User: The target is a Mur ligase C-terminal domain-containing protein from a freshwater metagenome.

Target sequence: MTLTAAKRYAGDGRVLVIFQPHRYSRTKAFMSEFAKSLGVADEVVLLEIYAASETPIPGITSESIVEEMTNGHFIPNFLEASEWIIAQAKPGDVILTLGAGDVNSLAPIISDGLARRFS

Starting binder: QFIPKTPEEQFEFYKRAMRLRPNQRLEPVYDEDGNIYGVLLISEERDERGRPRERVLPIALLNEPFVVIILQGIPSVEEAREELRRMREDFQ

This is the structural model for those sequences.
Amino acid sequence: MTLTAAKRYAGDGRVLVIFQPHRYSRTKAFMSEFAKSLGVADEVVLLEIYAASETPIPGITSESIVEEMTNGHFIPNFLEASEWIIAQAKPGDVILTLGAGDVNSLAPIISDGLARRFS
Amino acid sequence: QFIPKTPEEQFEFYKRAMRLRPNQRLEPVYDEDGNIYGVLLISEERDERGRPRERVLPIALLNEPFVVIILQGIPSVEEAREELRRMREDFQ
């Protein structure tokens, strides 16, 4: 729903997403669903899974999700991911942060970079 | 499943996390009921001829940790408010 609404709003523009999966157990349960639903966007950067004190589960990684996608990029470094989005953005684009609450910490960084780049 | 993070909580977080430059300010955007649903990042600049110019980046604040940054070349505060209104309708 959120990505479908974003695509409708963007019209001819693109939807760029930074996504951080929350917890290994939830990611295990929804891995294929994440890959399918995120496929609605034009470009998706996946960050490292936010563990929330859970122990890693073998085979459950953001890279595993990206392997099921055609529009996914695994960039675990938060600043590098932000820089990638800032560099890829074009007039007409809509940028979303989705997933774990830590991903919202990137919004001020991305907003600042975009304001400077397109000033 | 619905995450209980409200637009007001997101706006307060954005205010605290954003390190505004001297030429920048944040303005909240409210709906007809007085509820915040967006914020404008406004940068006061000068064009190539030294004339004052504002650049506006509209940011939608939705429920859950959703932040939407709009890059549609919006030149004025009033146009940015209207774009946020349009976007809110699409996310209904």

Reply: All structures and effects on binding discussed here are computed predictions, not measurements.

User: What does Y14R+R21Q do to the starting binder?

Reply: It is predicted to bind far worse, so the starting binder remains the current lead. In the binder's first helix, Tyr14 lies against target Ala107 and Pro108 and hydrogen-bonds to Ser111 and the Ala107 backbone. Binder Arg21, in a loop, forms a salt bridge with target Asp112. Neither replacement holds a steady contact, and the binder shifts. Losing the aromatic ring may matter, but the two substitutions cannot be separated.

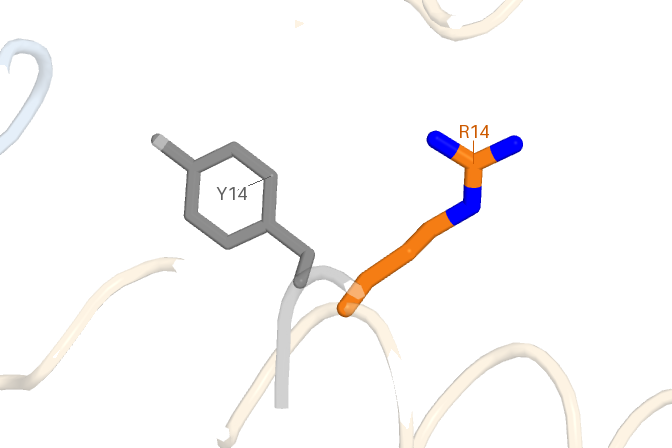
Y14R, with the old binder overlaid on the new pose; the old side chain is gray, the new one orange, and no target residue (blue in close-ups) is near enough to draw. Only one of the repeated predictions is pictured each time, with dashes for its possible hydrogen bonds; only those that persist from model to model count as bonds in the text.

User: How does Q1L+A17S fare?

Reply: It is predicted to bind better and becomes the current lead. Binder Gln1 has no stable partner, whereas Leu1 grazes target Tyr50 and Asp102. Ser17, in the first helix, rests on target Pro108 as alanine did. Elsewhere, binder Ile69 gains contact with target Ala107, and binder Leu71 with Ala89 and Lys90. The benefit may come from their strand seating better, though neither substitution can take sole credit.

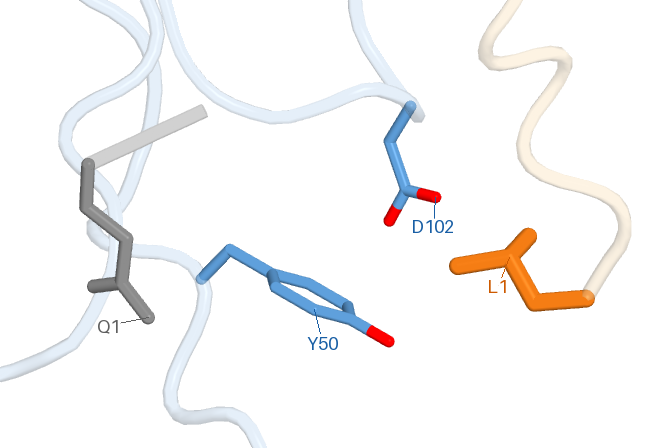
Q1L beside target Tyr50 and Asp102, with the old binder overlaid on the new pose.

User: What about I70V?

Reply: The modelled interface deteriorates, and Ile70 stays. This residue in the binder's fourth strand touches target Tyr9, while the shorter valine meets Ile95 and Leu114 in a shifted pose. Neighbouring strand residues change partners, and binder Arg21 loses its salt bridge to target Asp112. Isoleucine's extra carbon may help keep the strand aligned.

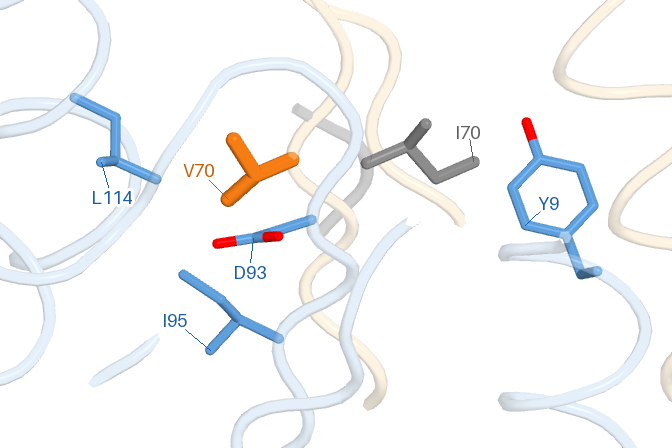
I70V with target Tyr9, Asp93, Ile95 and Leu114.

User: And L41A?

Reply: This is a predicted gain, and it is carried forward. Leu41, in the binder's second strand, touches target Ser111, while alanine has no lasting contact. Binder Met18 now reaches Ser111, and binder Arg19 and Arg21 gain hydrogen bonds to target Asp112 and Ser119, respectively, although the Arg21 salt bridge is lost. Removing bulk plausibly lets that loop settle differently against the target helix.

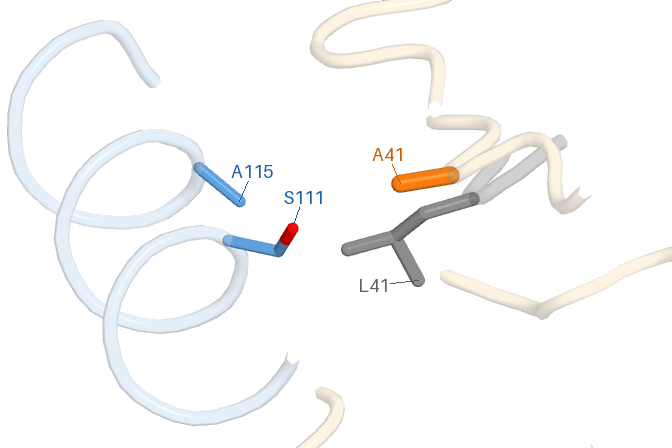
L41A near target Ser111 and Ala115.

User: What happens with V67N+L71W?

Reply: The candidate is inferior by the score and is dropped. Both residues belong to the binder's fourth strand. Val67 pairs backbones with target Thr97 and contacts Asn104 and Ala107, while Leu71 pairs with Gly92 and Asp93 and nestles among Ala89, Lys90, Pro91, Leu114 and Phe118. Both replacements only skim the target. Asparagine is a poor strand former and tryptophan may be too large, so either could disrupt the pairing.

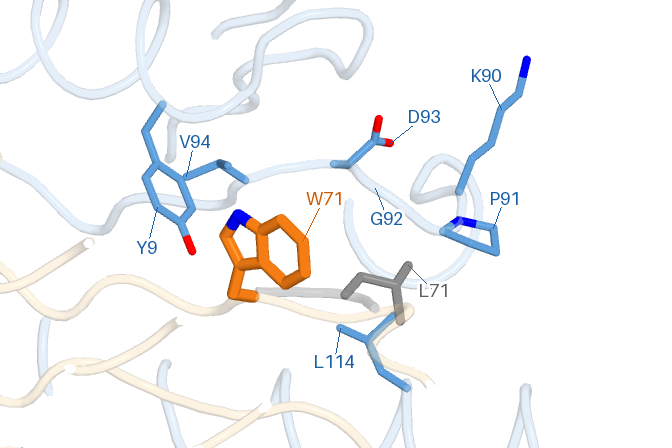
L71W with target residues including Lys90, Pro91, Gly92, Asp93 and Leu114.

User: Does P65K change anything?

Reply: It is predicted to be neutral, so the current lead keeps proline. Binder Pro65, just before the fourth strand, makes a backbone hydrogen bond to target Asn104. Lysine only brushes Thr97, Gly99 and Asn104, and some neighbouring strand packing disappears. The contacts do not explain why this costs so little.

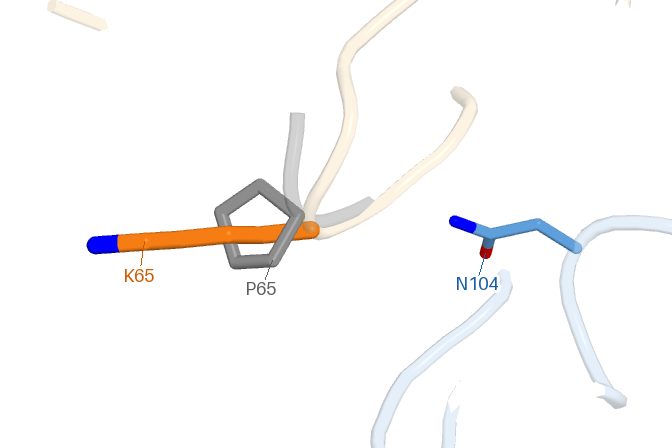
P65K next to target Asn104.

User: How about F66Q+I69L?

Reply: The pair brings a predicted loss and is not kept. Binder Phe66 covers target Thr2, Leu96 and Leu98, whereas polar glutamine turns to Asn104. Binder Ile69 pairs backbones with target Ile95 and contacts Ala107 and Ile110, while leucine here meets Val94 instead. Both fourth-strand positions give up their hydrophobic partners, so either may be responsible.

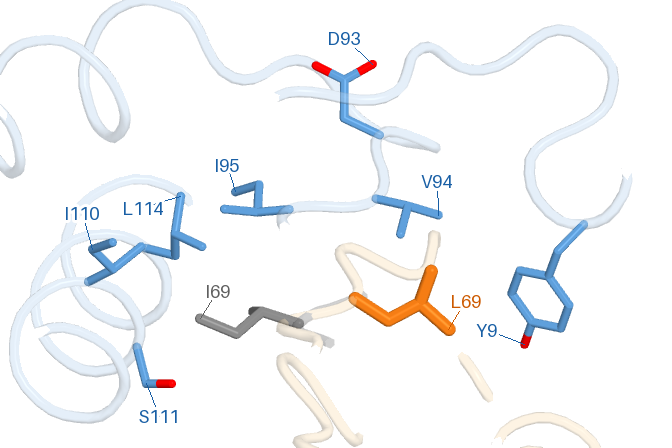
I69L with target residues including Val94, Ile95 and Ile110.

User: What does Q24V do?

Reply: It is predicted to be deleterious, and Gln24 is retained. This residue in the binder's first strand lightly touches target Ala115, and valine makes no consistent contact. Binder Leu57 moves from target Phe118 to Ala115, and binder Leu71 loses Leu114. The local contact explains little, so the effect may be indirect.

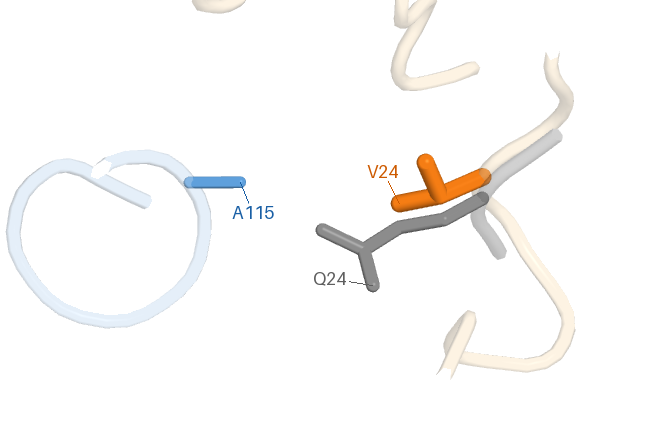
Q24V near target Ala115.

User: What is the result for I69N+F91Y?

Reply: The modelled interface deteriorates sharply, leaving the current lead unchanged. Binder Asn69 hydrogen-bonds to target Tyr9, giving up isoleucine's pairing with Ile95 and its packing against Ala107 and Ile110. In the binder's second helix, Tyr91 keeps phenylalanine's contacts with target Ala5 and Ala6 but loses Thr2. A polar group at the hydrophobic site of residue 69 is a likely cause, though it is not tested alone.

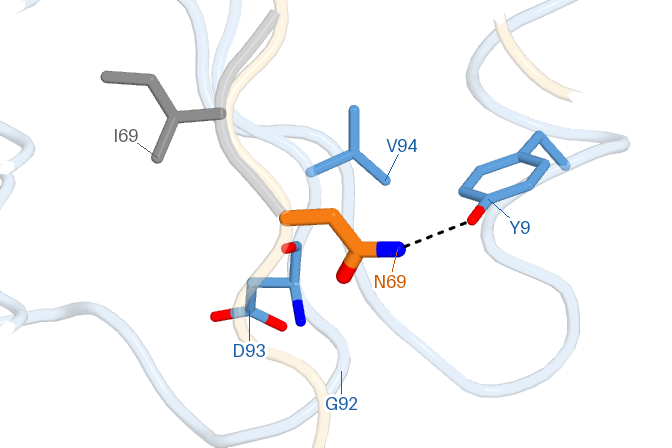
I69N with target Tyr9, Gly92, Asp93 and Val94, the old binder overlaid on the new pose.

User: And R19W+L71F?

Reply: This candidate is predicted to bind far worse and is discarded. Binder Arg19, in a loop, holds target Asp112 through a salt bridge and a backbone hydrogen bond, while uncharged tryptophan scarcely reaches it. Binder Phe71 keeps leucine's partners and adds target Arg117. Binder Tyr14 and Pro58 also lose packing against target Ser111. The contacts point more toward position 19, but they do not clear the larger ring at 71.

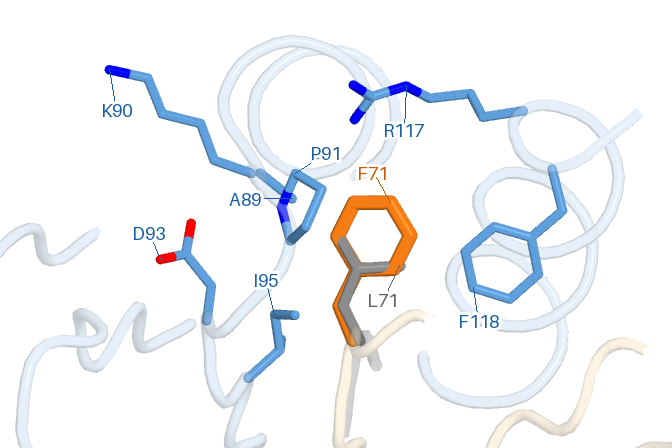
L71F among target residues including Ala89, Lys90, Pro91, Arg117 and Phe118.

User: What comes of D90G?

Reply: A large predicted loss follows, so Asp90 stays. In the binder's second helix, it makes only glancing contact with target Ala5, Arg8 and Tyr9, and glycine still grazes Ala5 and Arg8. That difference hardly explains the outcome. Flexible glycine may destabilize the helix, and distant contacts also disappear, including binder Leu57 with target Phe118.

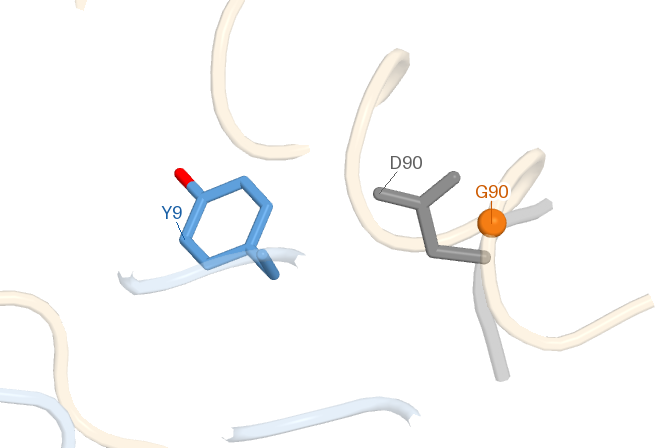
D90G beside target Tyr9.

User: How does I3N compare?

Reply: It is inferior by the score and is not adopted. Ile3, in the binder's opening loop, leans on target Asp102, while asparagine just brushes Gly101. The pose shifts, and binder Tyr14 loses its packing against target Ser111. The larger nonpolar side chain may help position this end of the binder.

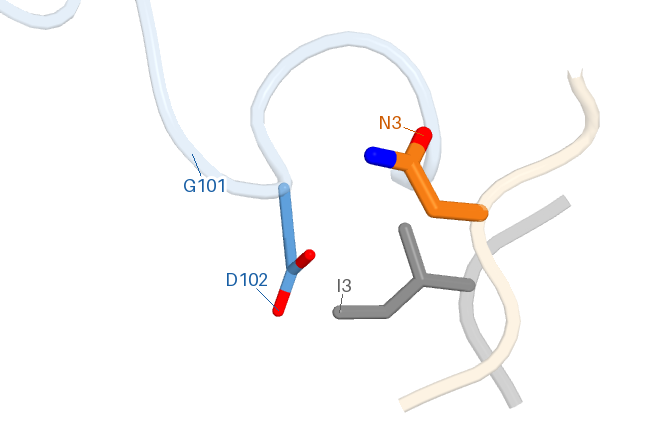
I3N with target Gly101 and Asp102.

User: What about M18R+I69V?

Reply: Together they are predicted to be strongly deleterious, and neither is kept. Binder loop residue Met18 lies against target Ser111 and Asp112. Arginine loses Ser111 and forms a salt bridge with Asp112, while binder Arg19 loses its backbone bond there. Binder Val69 touches target Tyr9 in place of Ile95, Ala107 and Ile110. The new charge pair apparently cannot offset the lost strand pairing, though each substitution's share is unknown.

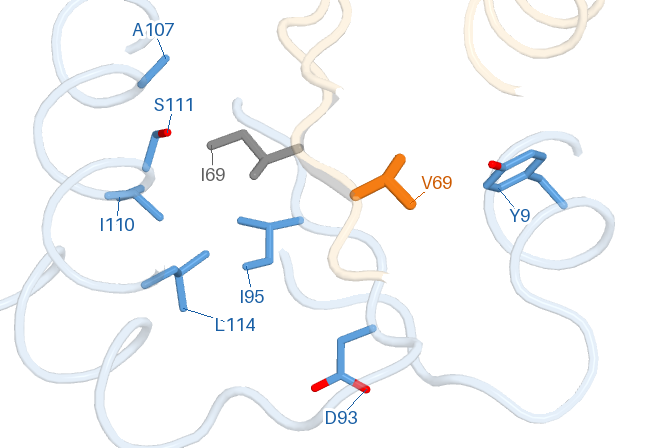
I69V with target residues including Tyr9, Ile95, Ala107 and Ile110.

User: What does M87A do?

Reply: The modelled interface improves, and this candidate becomes the current lead. In the binder's second helix, alanine touches target Tyr9 just as methionine did. Binder Phe66 and Ile70 lose contact with target Leu96 and Val94, respectively, so the contacts offer no clear explanation. Perhaps a small, helix-favoring residue accommodates the tyrosine ring more easily.

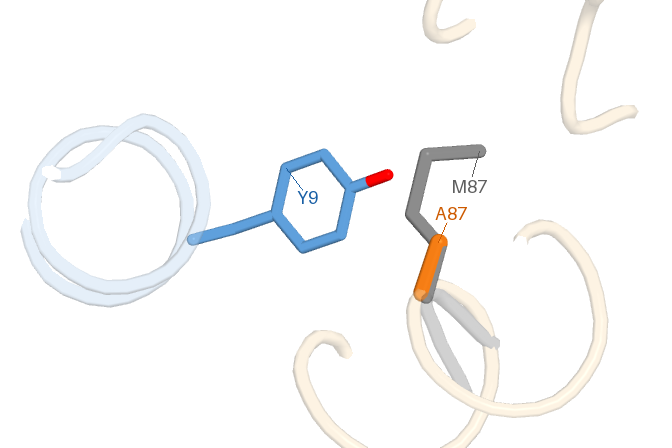
M87A beside target Tyr9.

User: And S17F+A87Y?

Reply: The result is a large predicted loss, so Ser17 and Ala87 remain. Binder Phe17 only skims target Pro108 and Asp112, where serine sat against Pro108. Binder Tyr87 still meets target Tyr9, but nearby binder Phe91 loses Ala6 and Tyr9. Either new ring could be crowding a place where a binder helix approaches the target closely.

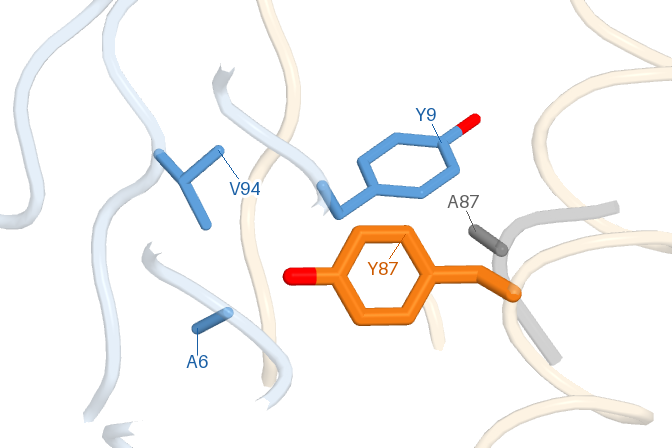
A87Y with target Ala6, Tyr9 and Val94.

User: How does I69L fare on its own?

Reply: It is predicted to bind far worse, and Ile69 is retained. Leucine preserves the backbone pairing with target Ile95 and the contacts with Ala107 and Ile110, but no longer packs against Ile95. Binder Pro58 also loses target Ala115, and binder Leu71 loses Pro91. These changes look modest for such a drop, suggesting that isoleucine's particular shape and preference for strands matter.

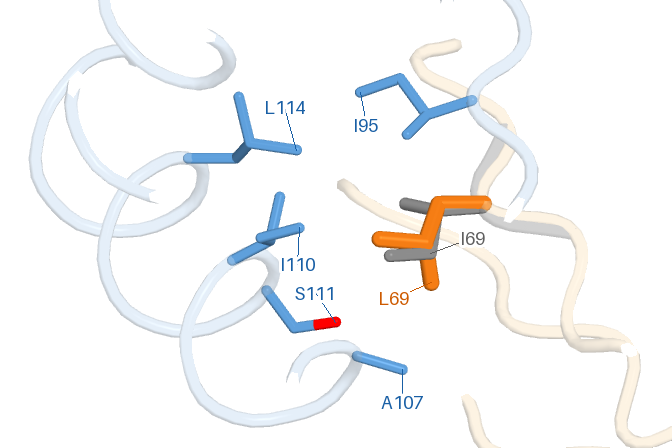
I69L with target Ile95, Ala107, Ile110, Ser111 and Leu114.

User: What about F66K?

Reply: It is inferior by the score, so Phe66 stays. Lysine at this fourth-strand position touches the same target residues, Thr2 and Leu98, and binder Met18 gains contact with target Pro108. The contacts alone do not account for the loss, but a flexible, charged chain probably suits this largely nonpolar patch less well than a ring.

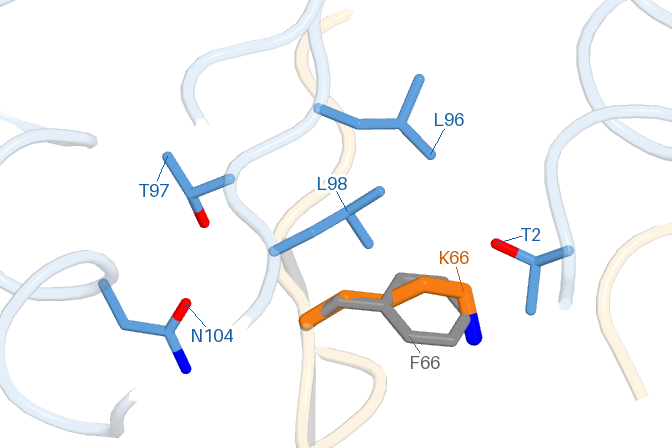
F66K with target Thr2, Leu96, Thr97, Leu98 and Asn104.

User: Which design is best overall?

Reply: The binder carrying Q1L+A17S+L41A+M87A, which is predicted to bind far better than the starting one and has a confidently modelled interface.

Final sequence: LFIPKTPEEQFEFYKRSMRLRPNQRLEPVYDEDGNIYGVLAISEERDERGRPRERVLPIALLNEPFVVIILQGIPSVEEAREELRRAREDFQ

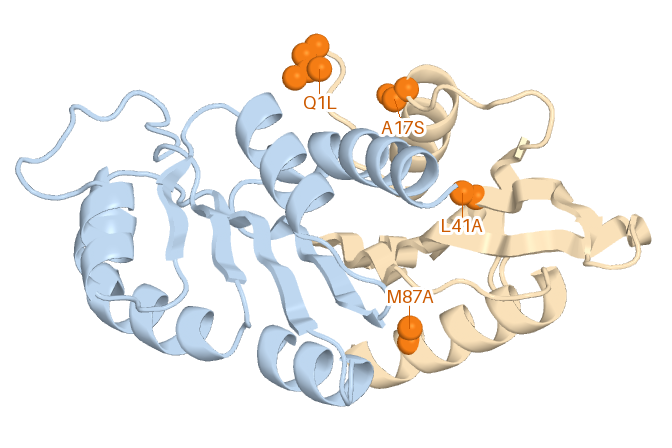
The final complex, with the target pale blue, the binder pale orange and side chains that differ from the start as orange spheres.

User: What does this target want from a binder?

Reply: The predictions favor a binder strand that pairs backbones with target Thr97, Ile95, Asp93 and Gly92 and carries closely fitting hydrophobic side chains: Phe66, Val67, Ile69, Ile70 and Leu71. Single substitutions support an aromatic ring at 66 and isoleucine at 69 and 70, while the evidence for 67 and 71 comes only from paired changes.

Along the target's last helix, the favored binder places aromatic Tyr14 against Ala107, Pro108 and Ser111, and positively charged Arg19 at Asp112. Against the target's first helix, it sets Ala87 on Tyr9, with Phe91 alongside. The predictions also favor alanine over the larger original residues at binder positions 41 and 87, and keeping Ile3 and Gln24.

They argue against glycine at binder position 90 and against even conservative swaps at 69 and 70. Less certainly, they disfavor polar residues at 67 and 69 and bulky rings at 17, 19, 71 and 87.